Engineer: The target is a putative pre-16S rRNA nuclease from Eubacteriales, possibly one domain of it: MIMMSVDYGDVRTGVAFCDKSEVLASPYGVIHESYQPKLVQKLAKIAAEKGAQKIIVGLPVNMDGSYGFRCDACRELGKMLQETSGIEVDYQDERLTTVIAHDFLSANNVKGKKRKEKVDAVSAVLILQSYIDKNK

The starting design is an 89-residue minibinder: SKKAKKEFKKAKKIVKILLKKAKKSKKARRIAKINLALLGTLYNFENPGLLKEAKEFIKKALRIVNKMDEKKKKKKKKKGGKGGKKKNQ

Computed backbone of the complex, before any changes:
């Protein structure tokens, strides 16, 4: 199925997609939106236009396995996405995805303003790729 | 473009290295799949001229690694099935 992943952030939200083959996650882009209801409308529109059949929301679980307020916010976003889009929403533990994204970009000399946007996009890719690979 | 072809050739070499590493263990296969996805993302950022070809090459590599996991699972099930009562004790 075509799936969309979301790395929800206060200001920037990363988005990635896979095609029907469910093999490789690829970056879509980053949405700049701080107001959650408006972000949900933008994400639902993108999901519909791209034909997404499932949406994967990253969960920033604390390193000790506990759930913080960011996880609650991500679950609320996922609930609103399902209600608005009618598309099934699932969740993916994203511990260490941001660290991996930063290390990847540093190793490839990505710097400056574009680095922040690429970190968010890479994080969305890792969320979706981890979800795909877990279910194989 | 000449730059895109050079970068794609580098990507093919990296994929071959990752496939060799993936044979070593289940952990190595997980790491290889993550690195294959990151390699694809890097070429998405920098190399639009051969992006489709790079994606298909990386997809083939991921399918190979996935088949390695399937082979390991089938071998474990056959050993477990052949000696199944011993595994349950």
């Amino acid at each position: 199925m075509i799936m969309m992943s979301v790395d929800y952030g206060d200001v920037r939200t990363g988005v990635a997609f896979c095609d029907k083959s469910e093999v490789l996650a690829s970056p879509y882009g980053v949405i700049h939106e701080s107001y959650q209801p408006k972000l949900v409308q933008k994400l639902a529109k993108i999901a519909a236009e791209k034909g997404a059949q499932k949406i994967i929301v990253g969960l920033p679980v604390n390193m000790d396995g506990s759930y913080g307020f960011r996880c609650d916010a991500c679950r609320e976003l996922g609930k609103m996405l399902q209600e608005t889009s009618g598309i099934e929403v699932d969740y993916q533990d994203e511990r260490l995805t941001t660290v991996i994204a930063h290390d990847f970009l540093s190793a490839n000399n990505v710097k400056g303003k574009k680095r922040k946007e690429k970190v968010d996009a890479v994080s969305a890719v890792l969320i979706l790729q981890s979800y795909i690979d877990k279910n194989k | 473009s000449k730059k895109a072809k050079k970068e794609f050739k580098k990507a093919k070499k990296i994929v071959k290295i990752l496939l060799k590493k993936a044979k070593k263990s289940k952990k190595a296969r997980r790491i290889a799949k993550i690195n294959l996805a990151l390699l694809g993302t890097l070429y998405n950022f920098e190399n639009p001229g051969l992006l489709k070809e790079a994606k298909e090459f990386i997809k083939k590599a991921l399918r190979i690694v996935n088949k390695m996991d399937e082979k390991k699972k089938k071998k474990k099930k056959k050993k477990g099935g052949k000696g199944g009562k011993k595994k349950n004790q």

Where do they meet?

Analyst: Binder helix 2 lies against target P27 and a largely hydrophobic helical surface including F104, V122 and L126. Binder helix 3 covers the target loop carrying D19, V23 and L24. All structures and binding effects here are computed predictions, not measurements.

Engineer: What do K33R, F45E and L62W do together?

Analyst: The candidate ranks far lower than the start. Originally, binder K33 touches target D133, F45 sits among target P27, K118, A121 and V122, and L62 covers target V23 and L24. The mutant cannot be placed reliably, so its contacts are unknown.

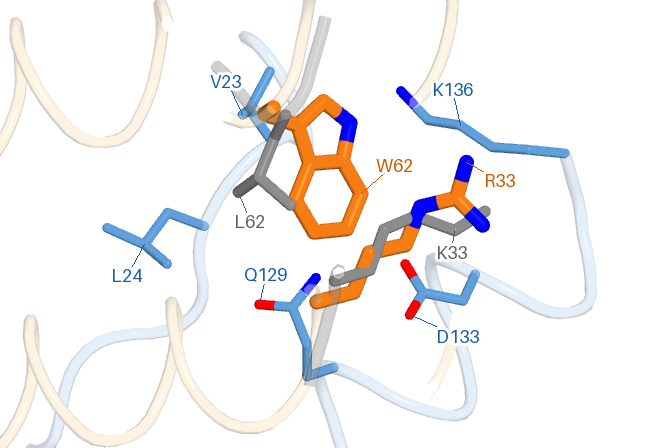
Binder L62W and K33R near target V23, L24 and D133, with old side chains gray, new ones orange and target residues blue. Throughout, dashed lines are the polar contacts of just the one model drawn; only those that persist from model to model count as bonds in the text.

Engineer: And T41M with F45E, both on helix 2?

Analyst: Predicted binding is far worse, with no dependable pose. Both original residues touch target P27. Burying glutamate in phenylalanine's mostly nonpolar site could be costly, but neither mutation is isolated.

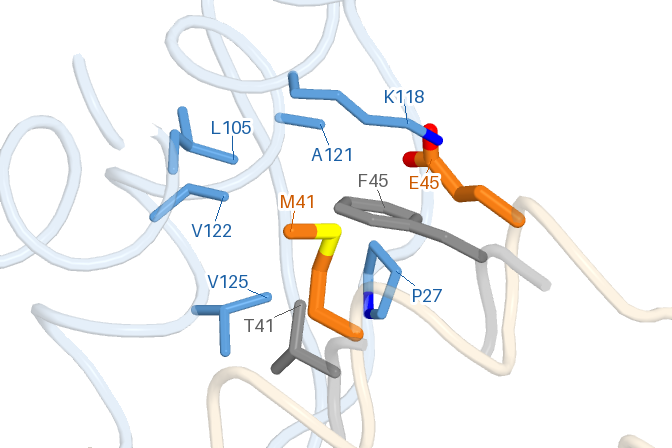
F45E and T41M near target P27, K118 and V122.

Engineer: How about L42A with L62E?

Analyst: It ranks far lower, and its placement is uncertain. Binder L42 normally meets target F104 and N108, so this pair probably weakens hydrophobic contact on both helices.

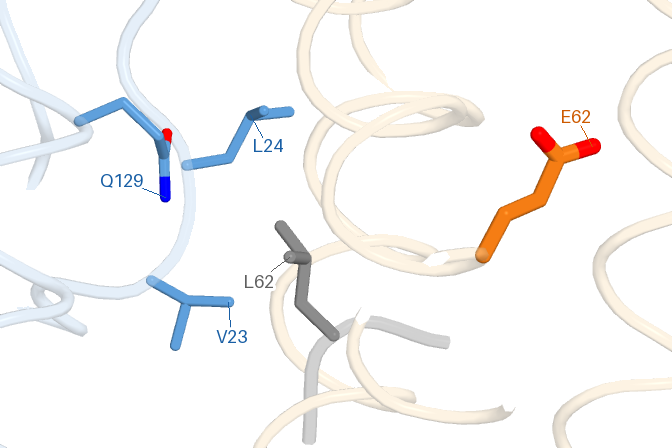
L62E, overlaid on the earlier pose, near target V23, L24 and Q129.

Engineer: What about L38I, F45V and L62W?

Analyst: The modelled interface deteriorates sharply, leaving no trustworthy pose. Binder L38 originally rests against target F104 and L126. All the replacements are hydrophobic, which suggests that shape matters too.

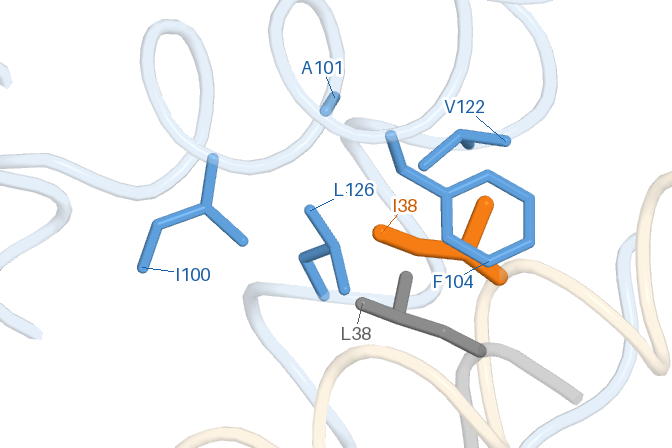
L38I near target F104 and L126.

Engineer: And L62W alone?

Analyst: It ranks far lower, without a reliable pose. Tryptophan is probably too bulky for leucine's place beside target V23 and L24. It could account for both earlier losses that include it, so those say little about its companions.

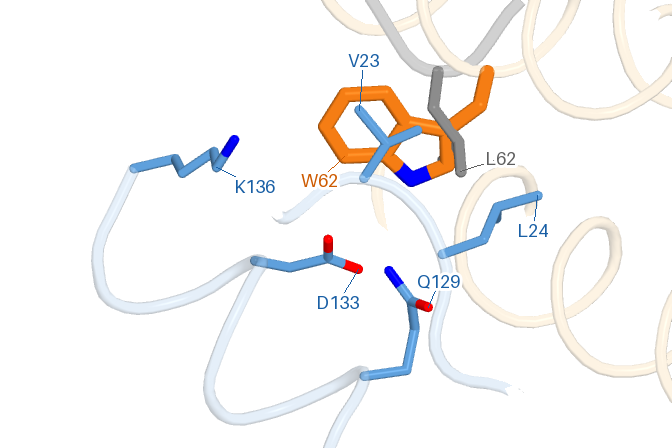
L62W near target V23, L24 and Q129.

Engineer: What does A37R do on helix 2?

Analyst: It is predicted to bind far worse. Alanine sits against target Q129, and a long, charged arginine may not fit there, though the new arrangement is unresolved.

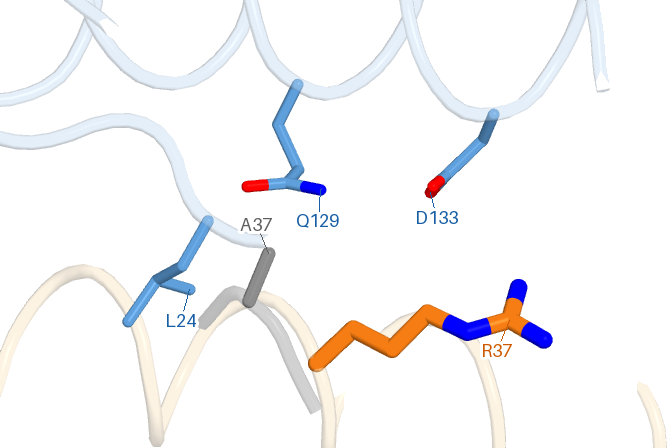
A37R near target L24, Q129 and D133.

Engineer: How does F45S fare?

Analyst: It ranks lower. Serine hydrogen-bonds to target K118 but gives up the ring's packing against target P27, K118, A121 and V122. The polar bond apparently cannot replace that buried surface.

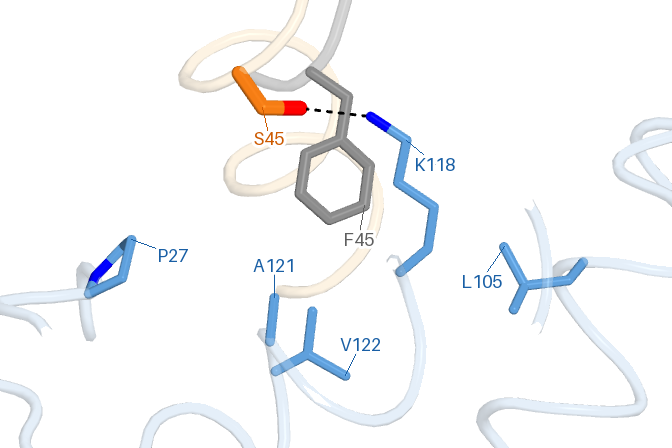
F45S near target P27, K118, A121 and V122.

Engineer: What about I34M, A37P and L42R, all on helix 2?

Analyst: The modelled interface deteriorates. Position 34 shifts from grazing target L126 to contacting I100, and proline keeps target Q129 while adding L24. Arginine retains target N108 but loses F104. That loss, or proline straining the helix, may outweigh the gains.

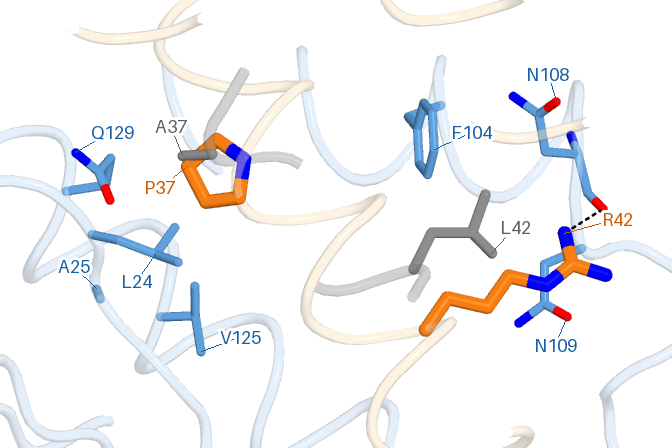
A37P and L42R near target L24, F104, N108 and Q129.

Engineer: And K59E with L62M, on helix 3?

Analyst: The ranking is essentially unchanged, so the start remains the current lead. A salt bridge to target D19 becomes a like-charge pairing, and position 59 loses target V23. Binder M62 keeps V23, though it and binder K55 lose target L24. The contacts don't explain why this costs so little.

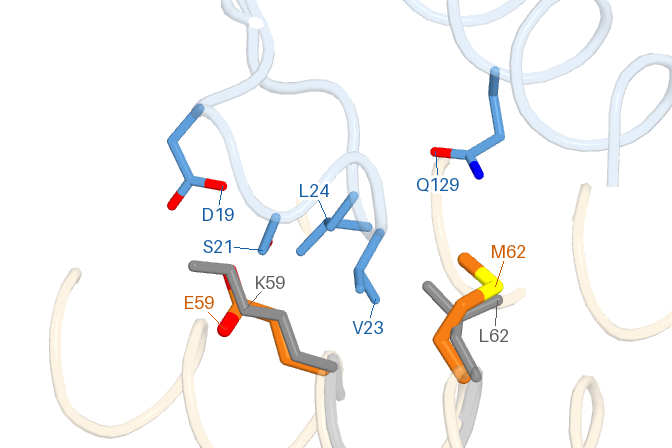
K59E and L62M near target D19, V23 and L24.

Engineer: What does N44Y do on helix 2?

Analyst: It ranks higher and becomes the current lead. Tyrosine keeps the contact with target P27 and adds a hydrogen bond to the backbone of target Y28. Its ring plausibly suits the proline surface while carrying a hydroxyl beyond asparagine's reach.

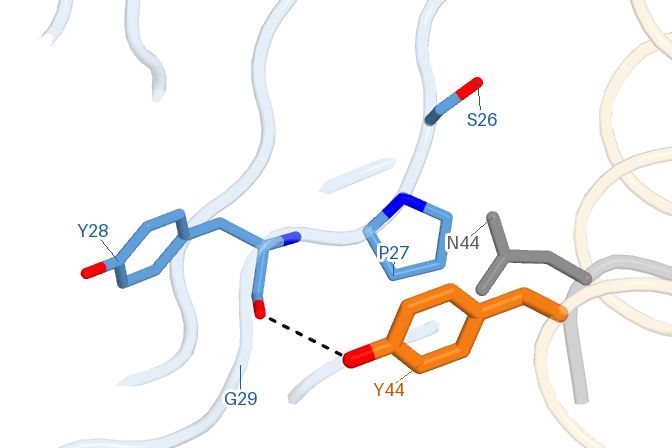
N44Y near target P27 and Y28.

Engineer: What if I64E is added on helix 3?

Analyst: Predicted binding is worse. Neither residue has a steady target contact, so the interface offers no explanation. Isoleucine might support the binder's own fold.

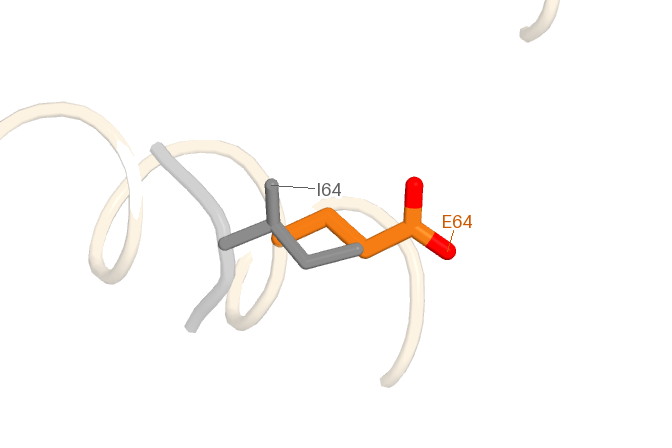
I64E, with no target residue close enough to draw.

Engineer: How about A32T with F45L?

Analyst: This candidate ranks lower. Position 32 stays off the target, while leucine keeps target K118 but loses A121 and V122. Binder T41 gains target V122, and binder Y44 loses its hydrogen bond. Leucine may underfill the ring's site, though it isn't tested alone.

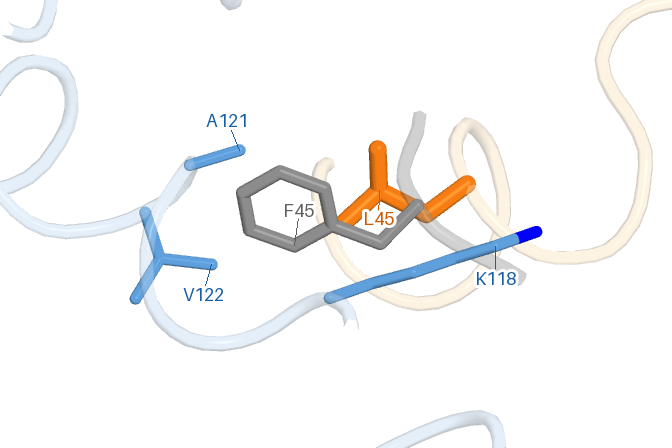
F45L near target K118, A121 and V122, with the old binder overlaid on the new pose.

Engineer: And T41L with E56K?

Analyst: The modelled interface deteriorates greatly. Threonine touches only target P27, whereas leucine also reaches F104, V122 and V125. Position 56 makes no steady contact. Binder F45 gains target F104, but binder I34 loses target L126, and Y44's hydrogen bond goes. Leucine may be displacing its neighbours.

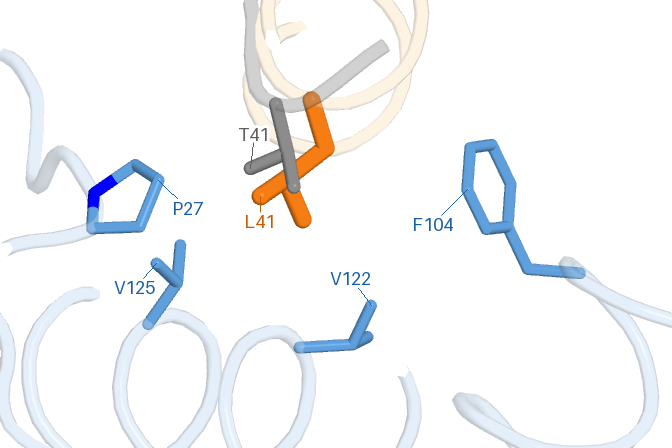
T41L near target P27, F104, V122 and V125.

Engineer: What about R30Y, A37N and Y44W?

Analyst: It ranks far lower and cannot be positioned with confidence. Binder R30 has no steady contact to lose. Asparagine may crowd target Q129, and tryptophan lacks tyrosine's hydroxyl for bonding to target Y28, but these effects cannot be separated.

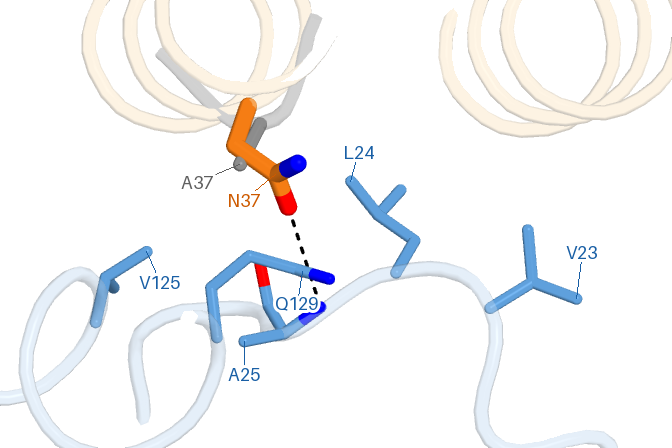
A37N near target L24, V125 and Q129.

Engineer: How do K33R and L62M fare?

Analyst: The pair is predicted to bind better and joins N44Y in the current lead. Arginine keeps target D133 and adds K136, while methionine keeps target V23 and trades L24 for Q129. Flexible methionine may fit where tryptophan cannot, but neither mutation earns sole credit.

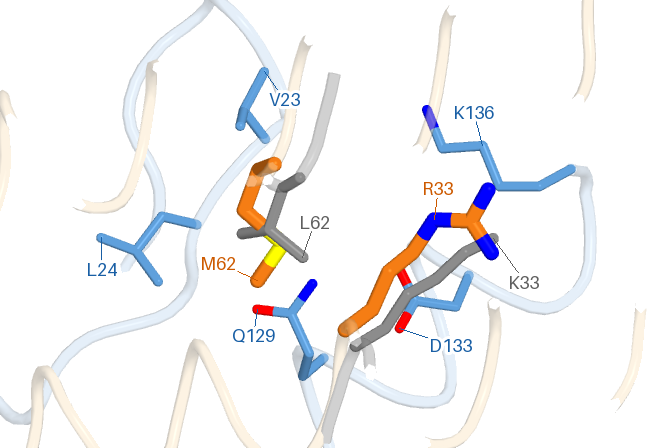
L62M and K33R near target V23, Q129, D133 and K136.

Engineer: And G40Y, E46L and K52E?

Analyst: The modelled interface improves, and all three carry forward. On helix 2, tyrosine covers target L24, S26 and P27, where glycine makes no steady contact. Position 46 loses its faint touch on target V110 and K118, and position 52 stays unengaged. Binder K55 loses target L24, and binder E56 nears the like-charged target D19. The added aromatic surface is a plausible cause, though not isolated.

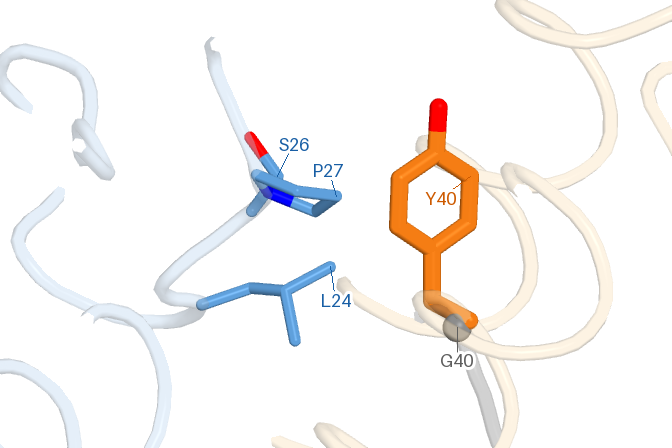
G40Y near target L24, S26 and P27.

Engineer: What about I31A with T41L?

Analyst: It ranks far below the current lead. Position 31 stays off the target, and leucine again adds target F104, V122 and V125. Binder Y40 gains a hydrogen bond to target S26 but loses P27, and binder F45 loses target A121, again suggesting crowding.

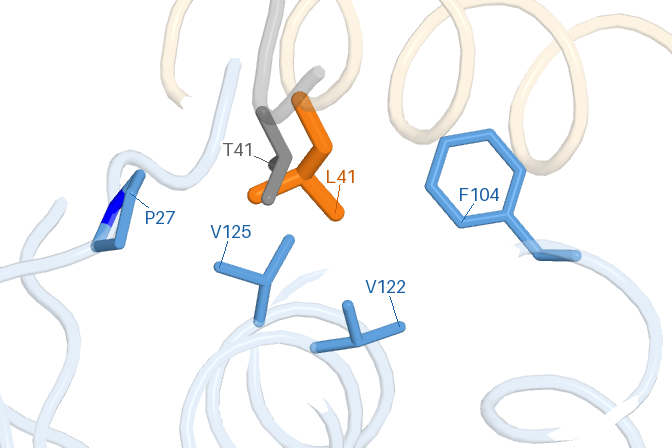
T41L beside target P27, F104, V122 and V125.

Engineer: How about G49H in the loop, with K76V and G84A on helix 3?

Analyst: Predicted binding is far worse. None of these positions steadily touches the target before or after, and binder E56 merely leaves target D19, so contacts don't explain it. The loop might need glycine's flexibility.

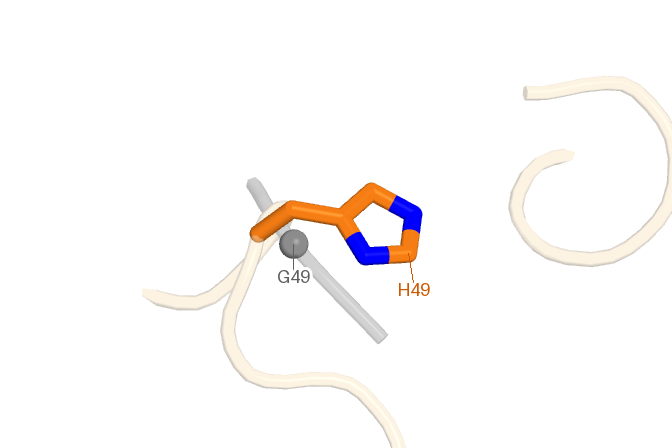
G49H, with no target residue near enough to show.

Engineer: And T41L with K74A?

Analyst: This ranks far lower. Position 74 on helix 3 stays unengaged, leucine makes the same extra contacts, and binder F45 again loses target A121. Large losses with three different partners implicate T41L, although it never appears alone.

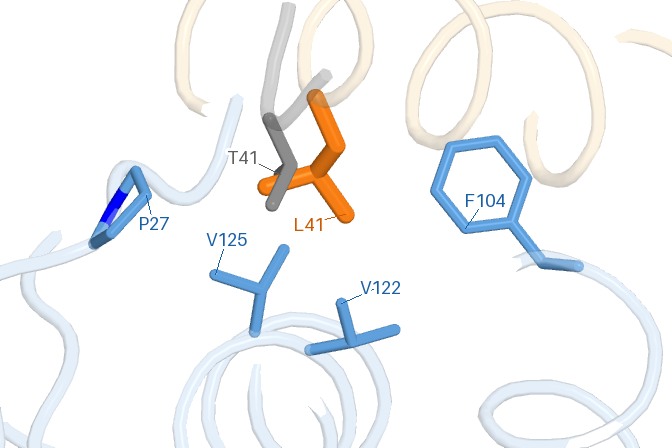
T41L among target P27, F104, V122 and V125.

Engineer: Which design is best overall?

Analyst: The one carrying K33R, G40Y, N44Y, E46L, K52E and L62M, which ranks far higher than the start and has a confidently predicted interface: SKKAKKEFKKAKKIVKILLKKAKKSKKARRIARINLALLYTLYYFLNPGLLEEAKEFIKKAMRIVNKMDEKKKKKKKKKGGKGGKKKNQ

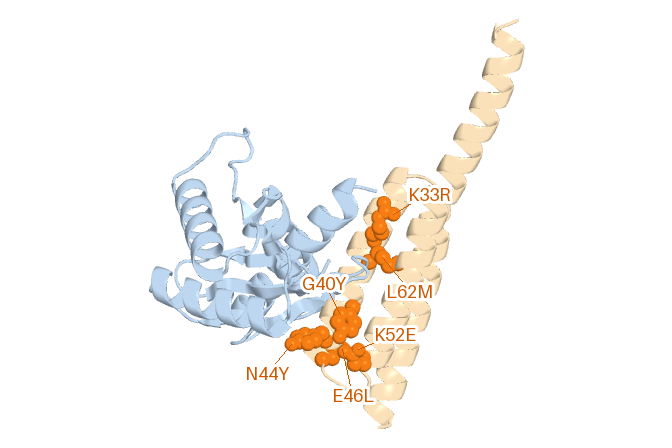
The final complex, target pale blue and binder pale orange, with mutated side chains as orange spheres.

Engineer: What does this target want from a binder?

Analyst: The predictions favor aromatic side chains along binder helix 2: Y44 reaching the backbone of target Y28, F45 against target L105, K118, A121 and V122, and probably Y40 over target L24, S26 and P27. Binder leucines 38 and 42 cover target F104, while binder R33 forms a salt bridge with target D133. On helix 3, I58 and leucine or methionine at 62 give the target's V23 and L24 loop a hydrophobic partner. Binder K59 pairs with target D19, though that bridge may be dispensable.

They also favor keeping binder A37 and T41 small, since extra contacts there accompany lower rankings. Avoid arginine at 37, tryptophan at 62 and shrinking F45, and be cautious with I64 and perhaps G49, which may matter without touching the target.